Designing a minibinder against a TetR-type protein

The site on this target, an HTH TetR-type domain-containing protein from Bacillota, posed a problem of mixed chemistry. Its helices presented nonpolar side chains among lysines, arginines and acidic residues, so a binder had to cover greasy surface while accommodating the charges around it.

Target sequence: MAHLISRREREKDFKKQLIVEAANRLFSKRSFEAVTVEDIARAAEFGKGTLYQYFGSKEEIFSYALETVLNRLCASIEKECPADLTPRAALNNLITLNYRFYKKYGHLFPSLLRMKLDGSLNIGLYTEIETLIKRRTSLTAQVFERGIRDKVFIAADSYKLARLLNKLVIGLIFEGFEMKATDGNVEKDLELIKLIVSNGIILKGETNGRNANS

Starting design, a helical minibinder of 91 residues: MSEEERRRRRRRWRRKLREVFHDLMDYLDDPIEKILLIVLVAMMERIIDDDDVDDESFERAFFFMAYIIIIDDDDDDLEELLEALRRVMLS

Modelled complex:
Amino acid sequence: MAHLISRREREKDFKKQLIVEAANRLFSKRSFEAVTVEDIARAAEFGKGTLYQYFGSKEEIFSYALETVLNRLCASIEKECPADLTPRAALNNLITLNYRFYKKYGHLFPSLLRMKLDGSLNIGLYTEIETLIKRRTSLTAQVFERGIRDKVFIAADSYKLARLLNKLVIGLIFEGFEMKATDGNVEKDLELIKLIVSNGIILKGETNGRNANS
Amino acid sequence: MSEEERRRRRRRWRRKLREVFHDLMDYLDDPIEKILLIVLVAMMERIIDDDDVDDESFERAFFFMAYIIIIDDDDDDLEELLEALRRVMLS
């Protein structure tokens, strides 16, 4: 029984993953309302009936796509920000992971908010996504907690720092994506964020941190 | 689209942005977040002035801005803010 479920489940997961990636490509280019299940089926190279075997609606496909990419981010944070890294190295990895994630998948979050506001996202699906967003924030806060405990970072509310880091990274992506950046300096701006967060303002901050010579 | 139609569109978008700015600023307690909002609104003003931007692109940018401000928030006042956003953007 379990052995048969294992093989069949891997095949189902692979097909679901193909559908999710096709949906992600489409949702990044067109409004949620403009994309149909038929469009997704065609892009994934499946028949429409096959998609309906796995998903009952476009909202389910969107929710699964978001859940998949949020789970990937959480896994990446756990893998690349482990407790045996120095707090500074873990923080630098965390910033890079968040930048890469939002650059690739950030387009999904405006759509999530719109769907919440217009009522097109089922509350149960929204709640599952919110739980994953909170898990990402908790994992991010754990990196700050370690640095604070080790007296590498200024004492502050770790969850507030995690939320502010996310807002700064997403705001940088907003500038690069929505502002049609003319000089293409997003990578330089990201390195500046790393410098400010890691070595400058947080350590010199409003909590009167350690007396380090800067 | 005519120049007059573009001007009417920009006026409509600026009105929406102004209405939401007040609600978002009142919602925020943290000075750092208030500064972020001011920067984001300045970026939205530049988006509004771009001739290539249509209603869908403006709406996407608007929801992007709003999401940045409210991400991970579960404050009791959030529901009131969400209703204001819905009224401005979807009514």

All structures and outcomes here were computed, and none was measured in a laboratory. Every edit was in the binder; residues given three-letter names belong to the target unless marked otherwise.

1. Alanine 61 to glycine was paired with aspartate 72 to glutamine. The alanine, in helix 3, had rested on Glu178; the aspartate, in the following loop, had formed a salt bridge with Arg136, hydrogen-bonded to Thr137 and touched Arg163. Predicted binding was greatly reduced. Glycine only grazed Phe174, while glutamine kept Thr137 and Arg163 but lost the salt bridge. The missing charge or a more flexible helix could have been responsible.

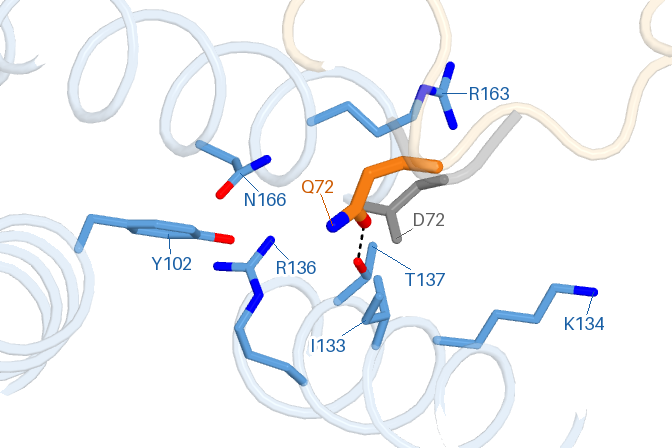
Aspartate 72 to glutamine near target Arg136, Thr137 and Arg163, with the old side chain gray, the new one orange and target residues blue. Each close-up shows one of several predicted models, with close polar atoms joined by dashes; the text goes by what most predictions agree on, which may be fewer bonds.

2. Aspartate 30 to methionine and leucine 82 to valine altered a loop residue salt-bridged to Lys160 and a helix 4 residue lying against Leu117. The calculation disfavored the pair. Valine touched both Lys116 and Leu117, whereas methionine met Lys160 without complementing its charge, making the lost salt bridge a plausible cause.

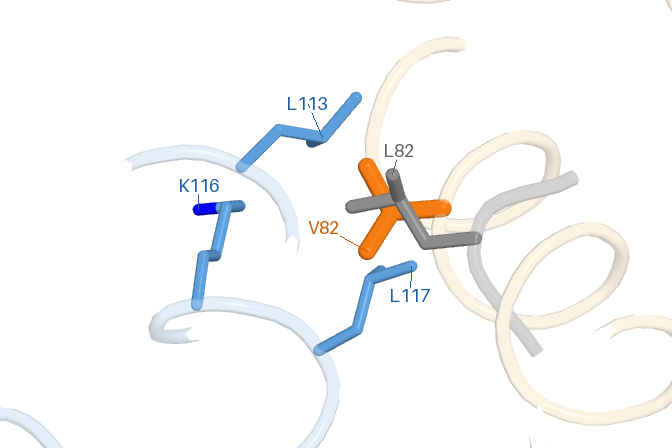
Leucine 82 to valine, with target Leu113, Lys116 and Leu117.

3. Alanine 61 to histidine and aspartate 72 to tryptophan replaced the residues facing Glu178 and the Arg136 region, respectively. This was predicted to diminish binding sharply. The binder could no longer be placed reliably, so crowding by the rings remained only a guess.

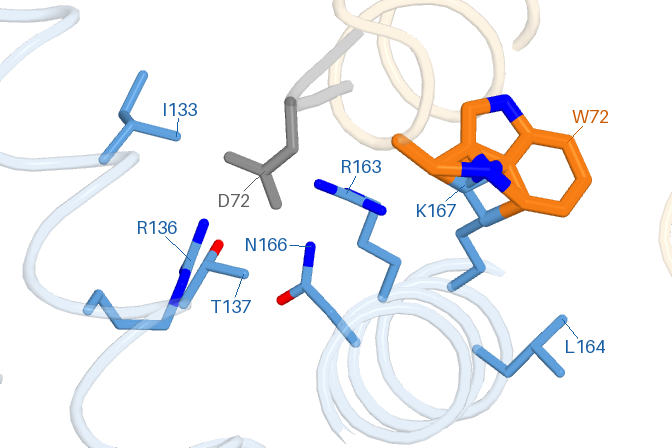
Aspartate 72 to tryptophan, with target Arg136, Thr137 and Arg163.

4. Methionine 43 to threonine came with arginine 60 to histidine. The methionine, in helix 2, had lain across Phe174, Glu175 and Met179; the arginine had touched Phe177 and paired with Glu178. Predicted binding improved, and this became the best design so far. Threonine kept those neighbors and hydrogen-bonded to Glu175, which also gained a salt bridge from binder Arg46. Histidine settled against His107, Pro110 and Phe177, hydrogen-bonding to Glu178 and the His107 backbone. Compact polar groups may have fitted this partly charged surface better, though neither edit was tested alone.

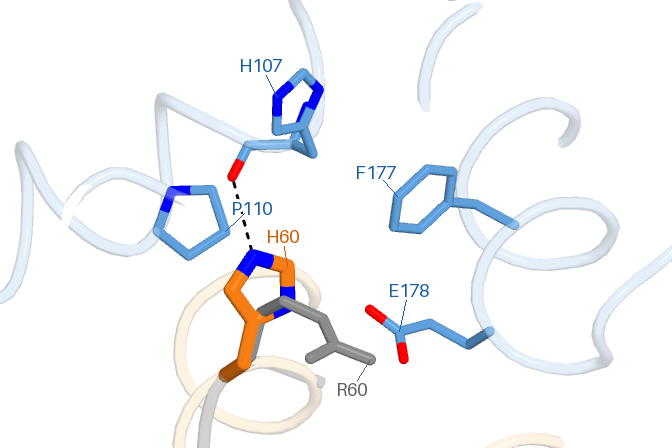
Arginine 60 to histidine, with target His107, Pro110, Phe177 and Glu178.

5. Arginine 9 to glutamine and valine 41 to glycine changed positions in helices 1 and 2 that had no lasting contact with the target. The edits were predicted to boost binding and were carried forward with those of trial 4. Neither new residue engaged the target, although binder Phe64 regained a contact with Ile170 and binder Met89 reached Leu117. Any effect was probably indirect, perhaps through a shift in helix packing.

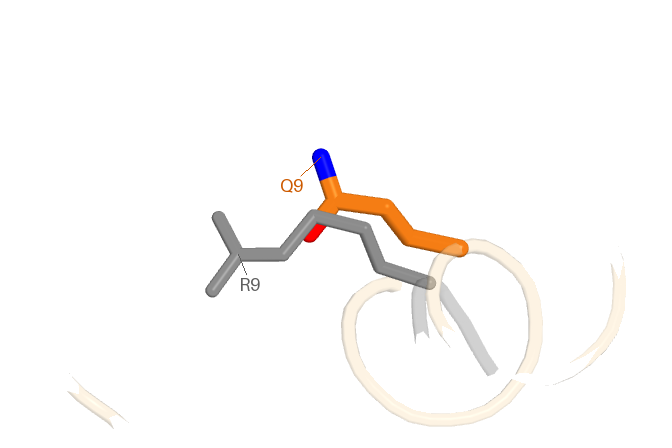
Arginine 9 to glutamine, with no target residue near enough to draw.

6. Glutamate 33 to arginine and leucine 36 to phenylalanine both concerned Lys167, which the glutamate had held by charge and the leucine by packing. The combination was predicted to be very harmful. Phenylalanine spread over Leu164, Lys167 and Leu168, but arginine found no steady partner, and the salt bridges to Lys160 and Arg114 also disappeared. A positive charge facing Lys167 was a likely liability.

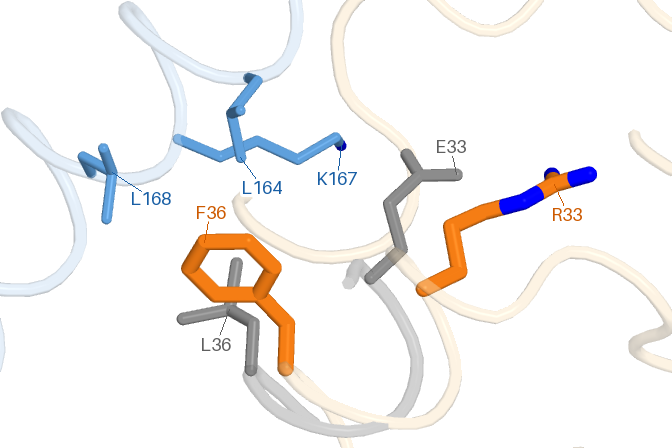
Leucine 36 to phenylalanine and glutamate 33 to arginine, with target Leu164, Lys167 and Leu168.

7. Methionine 65 to tryptophan accompanied aspartate 72 to serine. In the best design so far, the methionine only brushed Phe174, and the aspartate touched Ile133 and hydrogen-bonded to Thr137. The calculation strongly disfavored the change. Tryptophan stayed peripheral, while serine lay against Lys167 and made a backbone hydrogen bond with Arg163. Losing the hold on Thr137 may have outweighed these replacements.

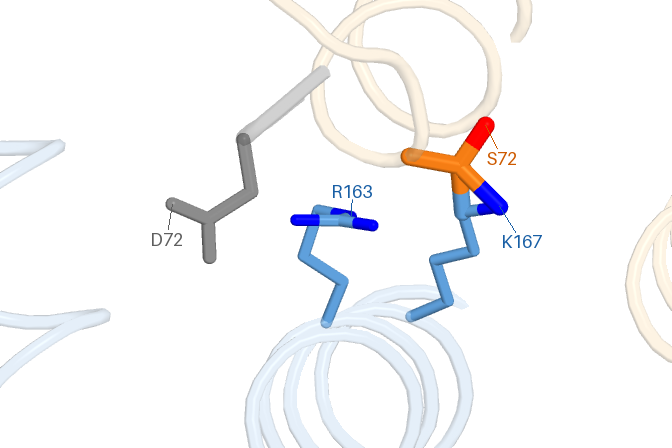
Aspartate 72 to serine, with target Arg163 and Lys167 and the old binder superimposed on the new pose.

8. Tyrosine 67 to phenylalanine was combined with arginine 86 to lysine. The tyrosine had contacted Phe109 and Leu113; the arginine had leaned on Leu117 and hydrogen-bonded to its backbone. Predicted binding fell steeply. Phenylalanine retained only Phe109, lysine touched Leu117 without the hydrogen bond, and binder Glu59 parted from Arg114. The hydroxyl or the guanidinium group may have helped position the surrounding packing.

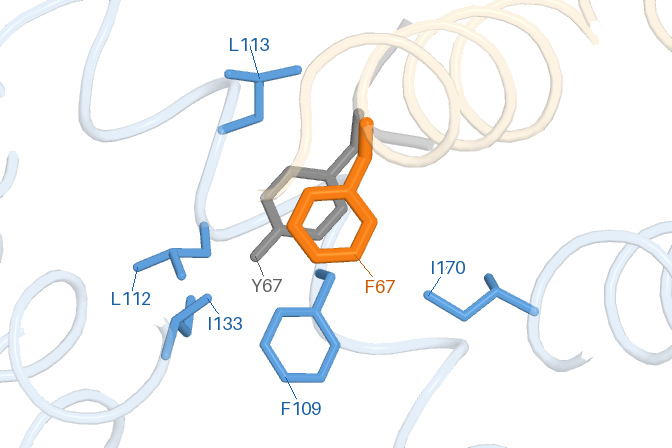
Tyrosine 67 to phenylalanine, with target Phe109, Leu112, Leu113, Ile133 and Ile170.

9. Arginine 8 to glutamate and glutamate 59 to aspartate changed, respectively, a residue without steady target contact and the salt-bridge partner of Arg114. Binding was predicted to be much diminished, and no trustworthy arrangement of the complex emerged. A shorter acid might have reached Arg114 poorly, but the charge reversal in helix 1 could also have mattered.

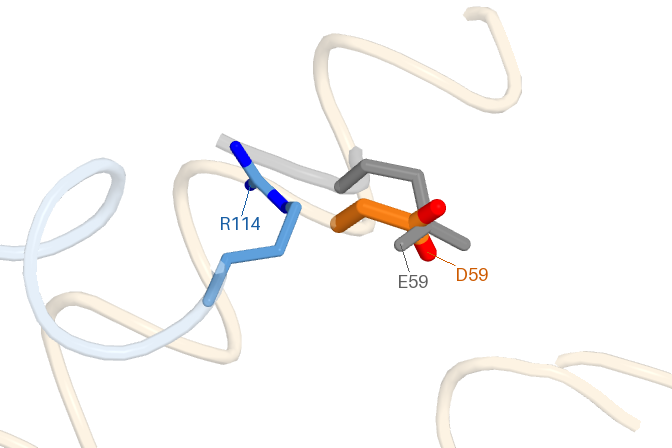
Glutamate 59 to aspartate, with target Arg114.

10. Valine 39 to alanine went with phenylalanine 63 to leucine. The valine had lacked a steady partner, while the phenylalanine had covered Pro110, Leu113 and Arg114. Predicted binding was essentially unchanged, and the edits were not kept. Leucine covered the same residues, suggesting that nonpolar bulk sufficed here without an aromatic ring.

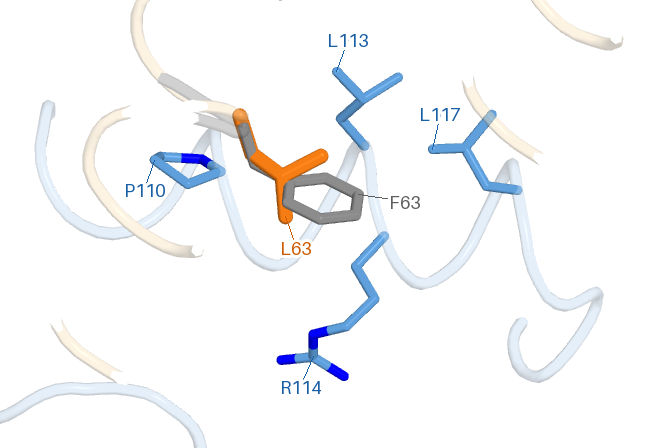
Phenylalanine 63 to leucine, with target Pro110, Leu113, Arg114 and Leu117.

11. Threonine 43 to isoleucine and aspartate 72 to glutamate replaced the hydrogen-bond partners of Glu175 and Thr137, respectively. Together they were predicted to be harmful. Glutamate kept Thr137, paired with Arg136 and hydrogen-bonded to Asn166, but isoleucine gave up the Glu175 hydrogen bond and the Met179 contact. The losses at position 43 may have outweighed the gains at 72.

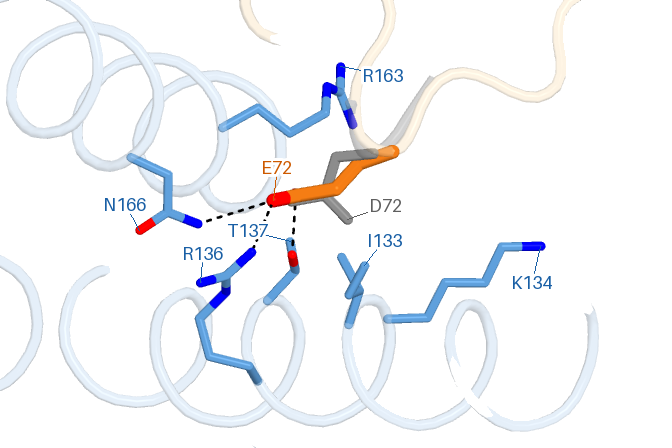
Aspartate 72 to glutamate, with target Ile133, Arg136, Thr137 and Asn166.

12. Aspartate 30 to serine and leucine 36 to valine changed the residues that paired with Lys160 and rested on Lys167. A large reduction in predicted binding followed. Valine touched Leu164 and Lys167, but serine made no lasting contact, and binder Leu40 left Phe174. As in trial 2, removing the acid opposite Lys160 may have contributed.

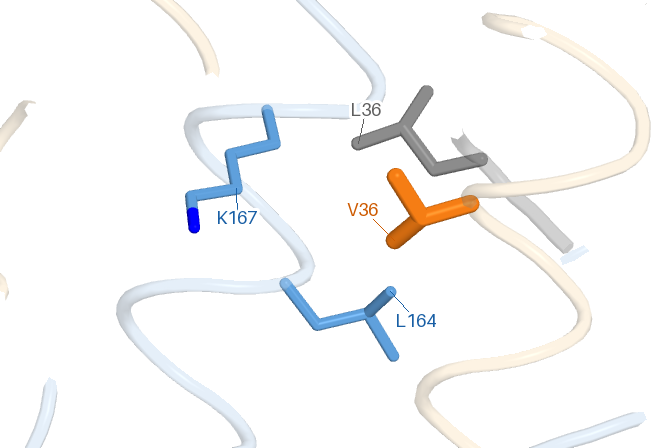
Leucine 36 to valine, with target Leu164 and Lys167 and the old binder overlaid on the new pose.

13. Serine 57 to asparagine and leucine 85 to threonine involved residues that only skimmed Glu178 and Leu117, respectively. This pair was disfavored by the calculation. Both replacements stayed marginal, and although binder Met89 lost Leu117, the contacts offered no clear explanation.

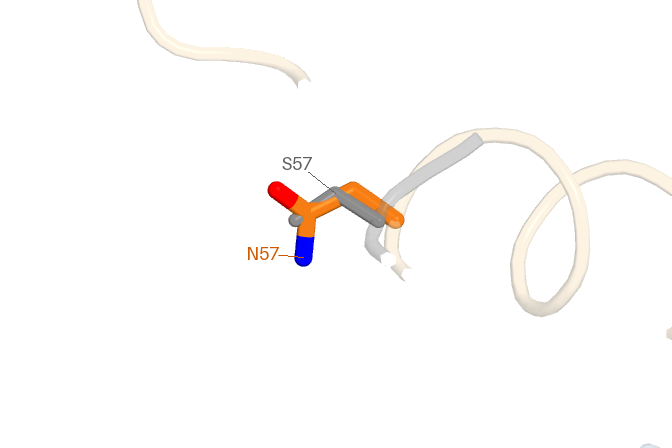
Serine 57 to asparagine, with no target residue close enough to show.

14. Glutamate 33 to lysine was tried with leucine 90 to methionine. The glutamate had paired with Lys167, and the leucine had sat against Leu117 and Asp118. Predicted binding dropped markedly. Neither replacement held a steady contact, and binder Glu59 and Met89 lost their partners. Repulsion from Lys167 would also fit trial 6, though looser helix 4 packing could have shared the blame.

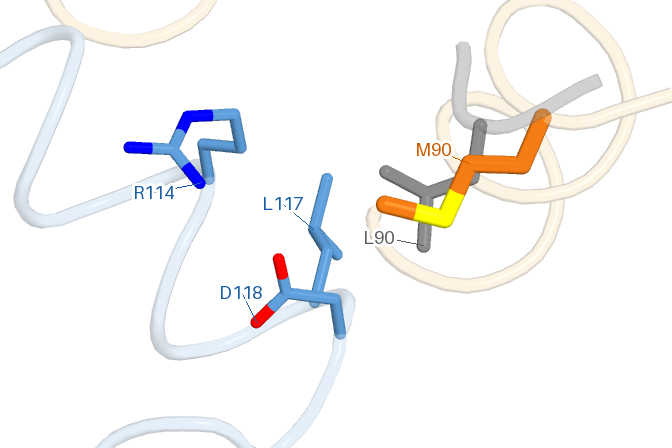
Leucine 90 to methionine, with target Arg114, Leu117 and Asp118.

15. Isoleucine 47 to tyrosine and alanine 61 to tyrosine enlarged residues that had both touched Glu178. The edits were predicted to diminish binding. Both rings met Glu178, and the one at 61 also reached Phe174 and Phe177, but contacts with Met179 and the Arg114 salt bridge were lost. The added bulk may have displaced neighboring interactions.

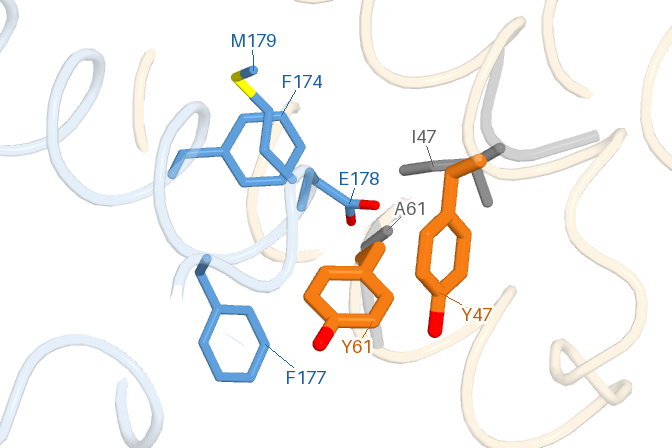
Alanine 61 to tyrosine and isoleucine 47 to tyrosine, with target Phe174, Phe177, Glu178 and Met179.

16. Alanine 61 to glycine was joined by isoleucine 68 to proline. The alanine had contacted Glu178, and the isoleucine Ile170 and Phe174. The result was strongly disfavored by the calculation. Glycine made only glancing contacts, proline touched Lys167 and Ile170 but not Phe174, and binder Ile69 lost its backbone hydrogen bond with Lys167. Both replacements tend to destabilize helices and probably disturbed helix 3.

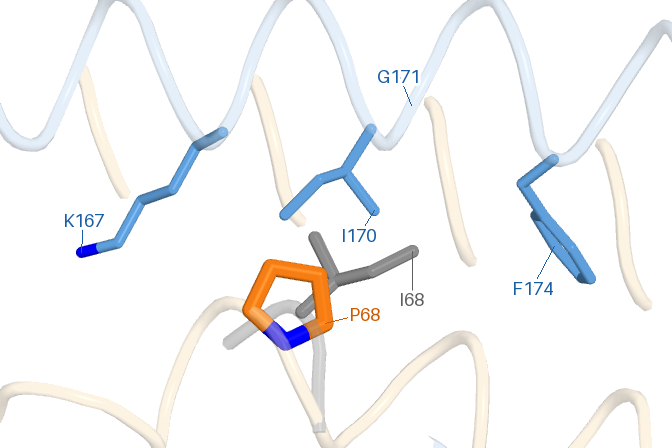
Isoleucine 68 to proline, with target Lys167, Ile170, Gly171 and Phe174.

The best design overall came from trial 5, with predicted binding improved over the start. It carried arginine 9 to glutamine, valine 41 to glycine, methionine 43 to threonine and arginine 60 to histidine.

Final sequence: MSEEERRRQRRRWRRKLREVFHDLMDYLDDPIEKILLIVLGATMERIIDDDDVDDESFEHAFFFMAYIIIIDDDDDDLEELLEALRRVMLS

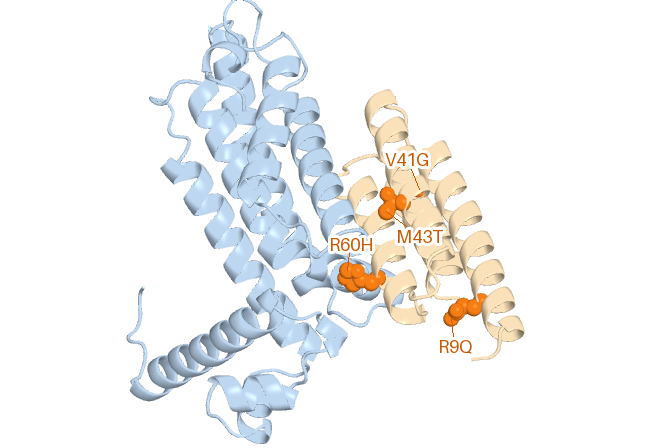
The whole final complex, with the target pale blue, the binder pale orange and side chains that differ from the start as orange spheres.

Because edits came in pairs, preferences at single positions remained inferences. The predictions favored a nonpolar face on helix 3, where binder Phe63, Phe64, Tyr67 and Ile68 covered target Phe109, Pro110, Leu113, Ile170 and Phe174, with leucine tolerated at 63. Alongside it, binder Leu82, Arg86, Met89 and Leu90 surrounded target Leu117.

Around that core, the predictions favored acids at binder positions 30, 33 and 59, facing Lys160, Lys167 and Arg114, and compact hydrogen-bonding residues: threonine at 43, histidine at 60 and aspartate at 72. They disfavored designs that put a positive charge at 33, removed the acid at 30 or 72, shortened it at 59, replaced alanine 61 with glycine or a ring, introduced proline at 68, or traded tyrosine 67 and arginine 86 together for their close relatives.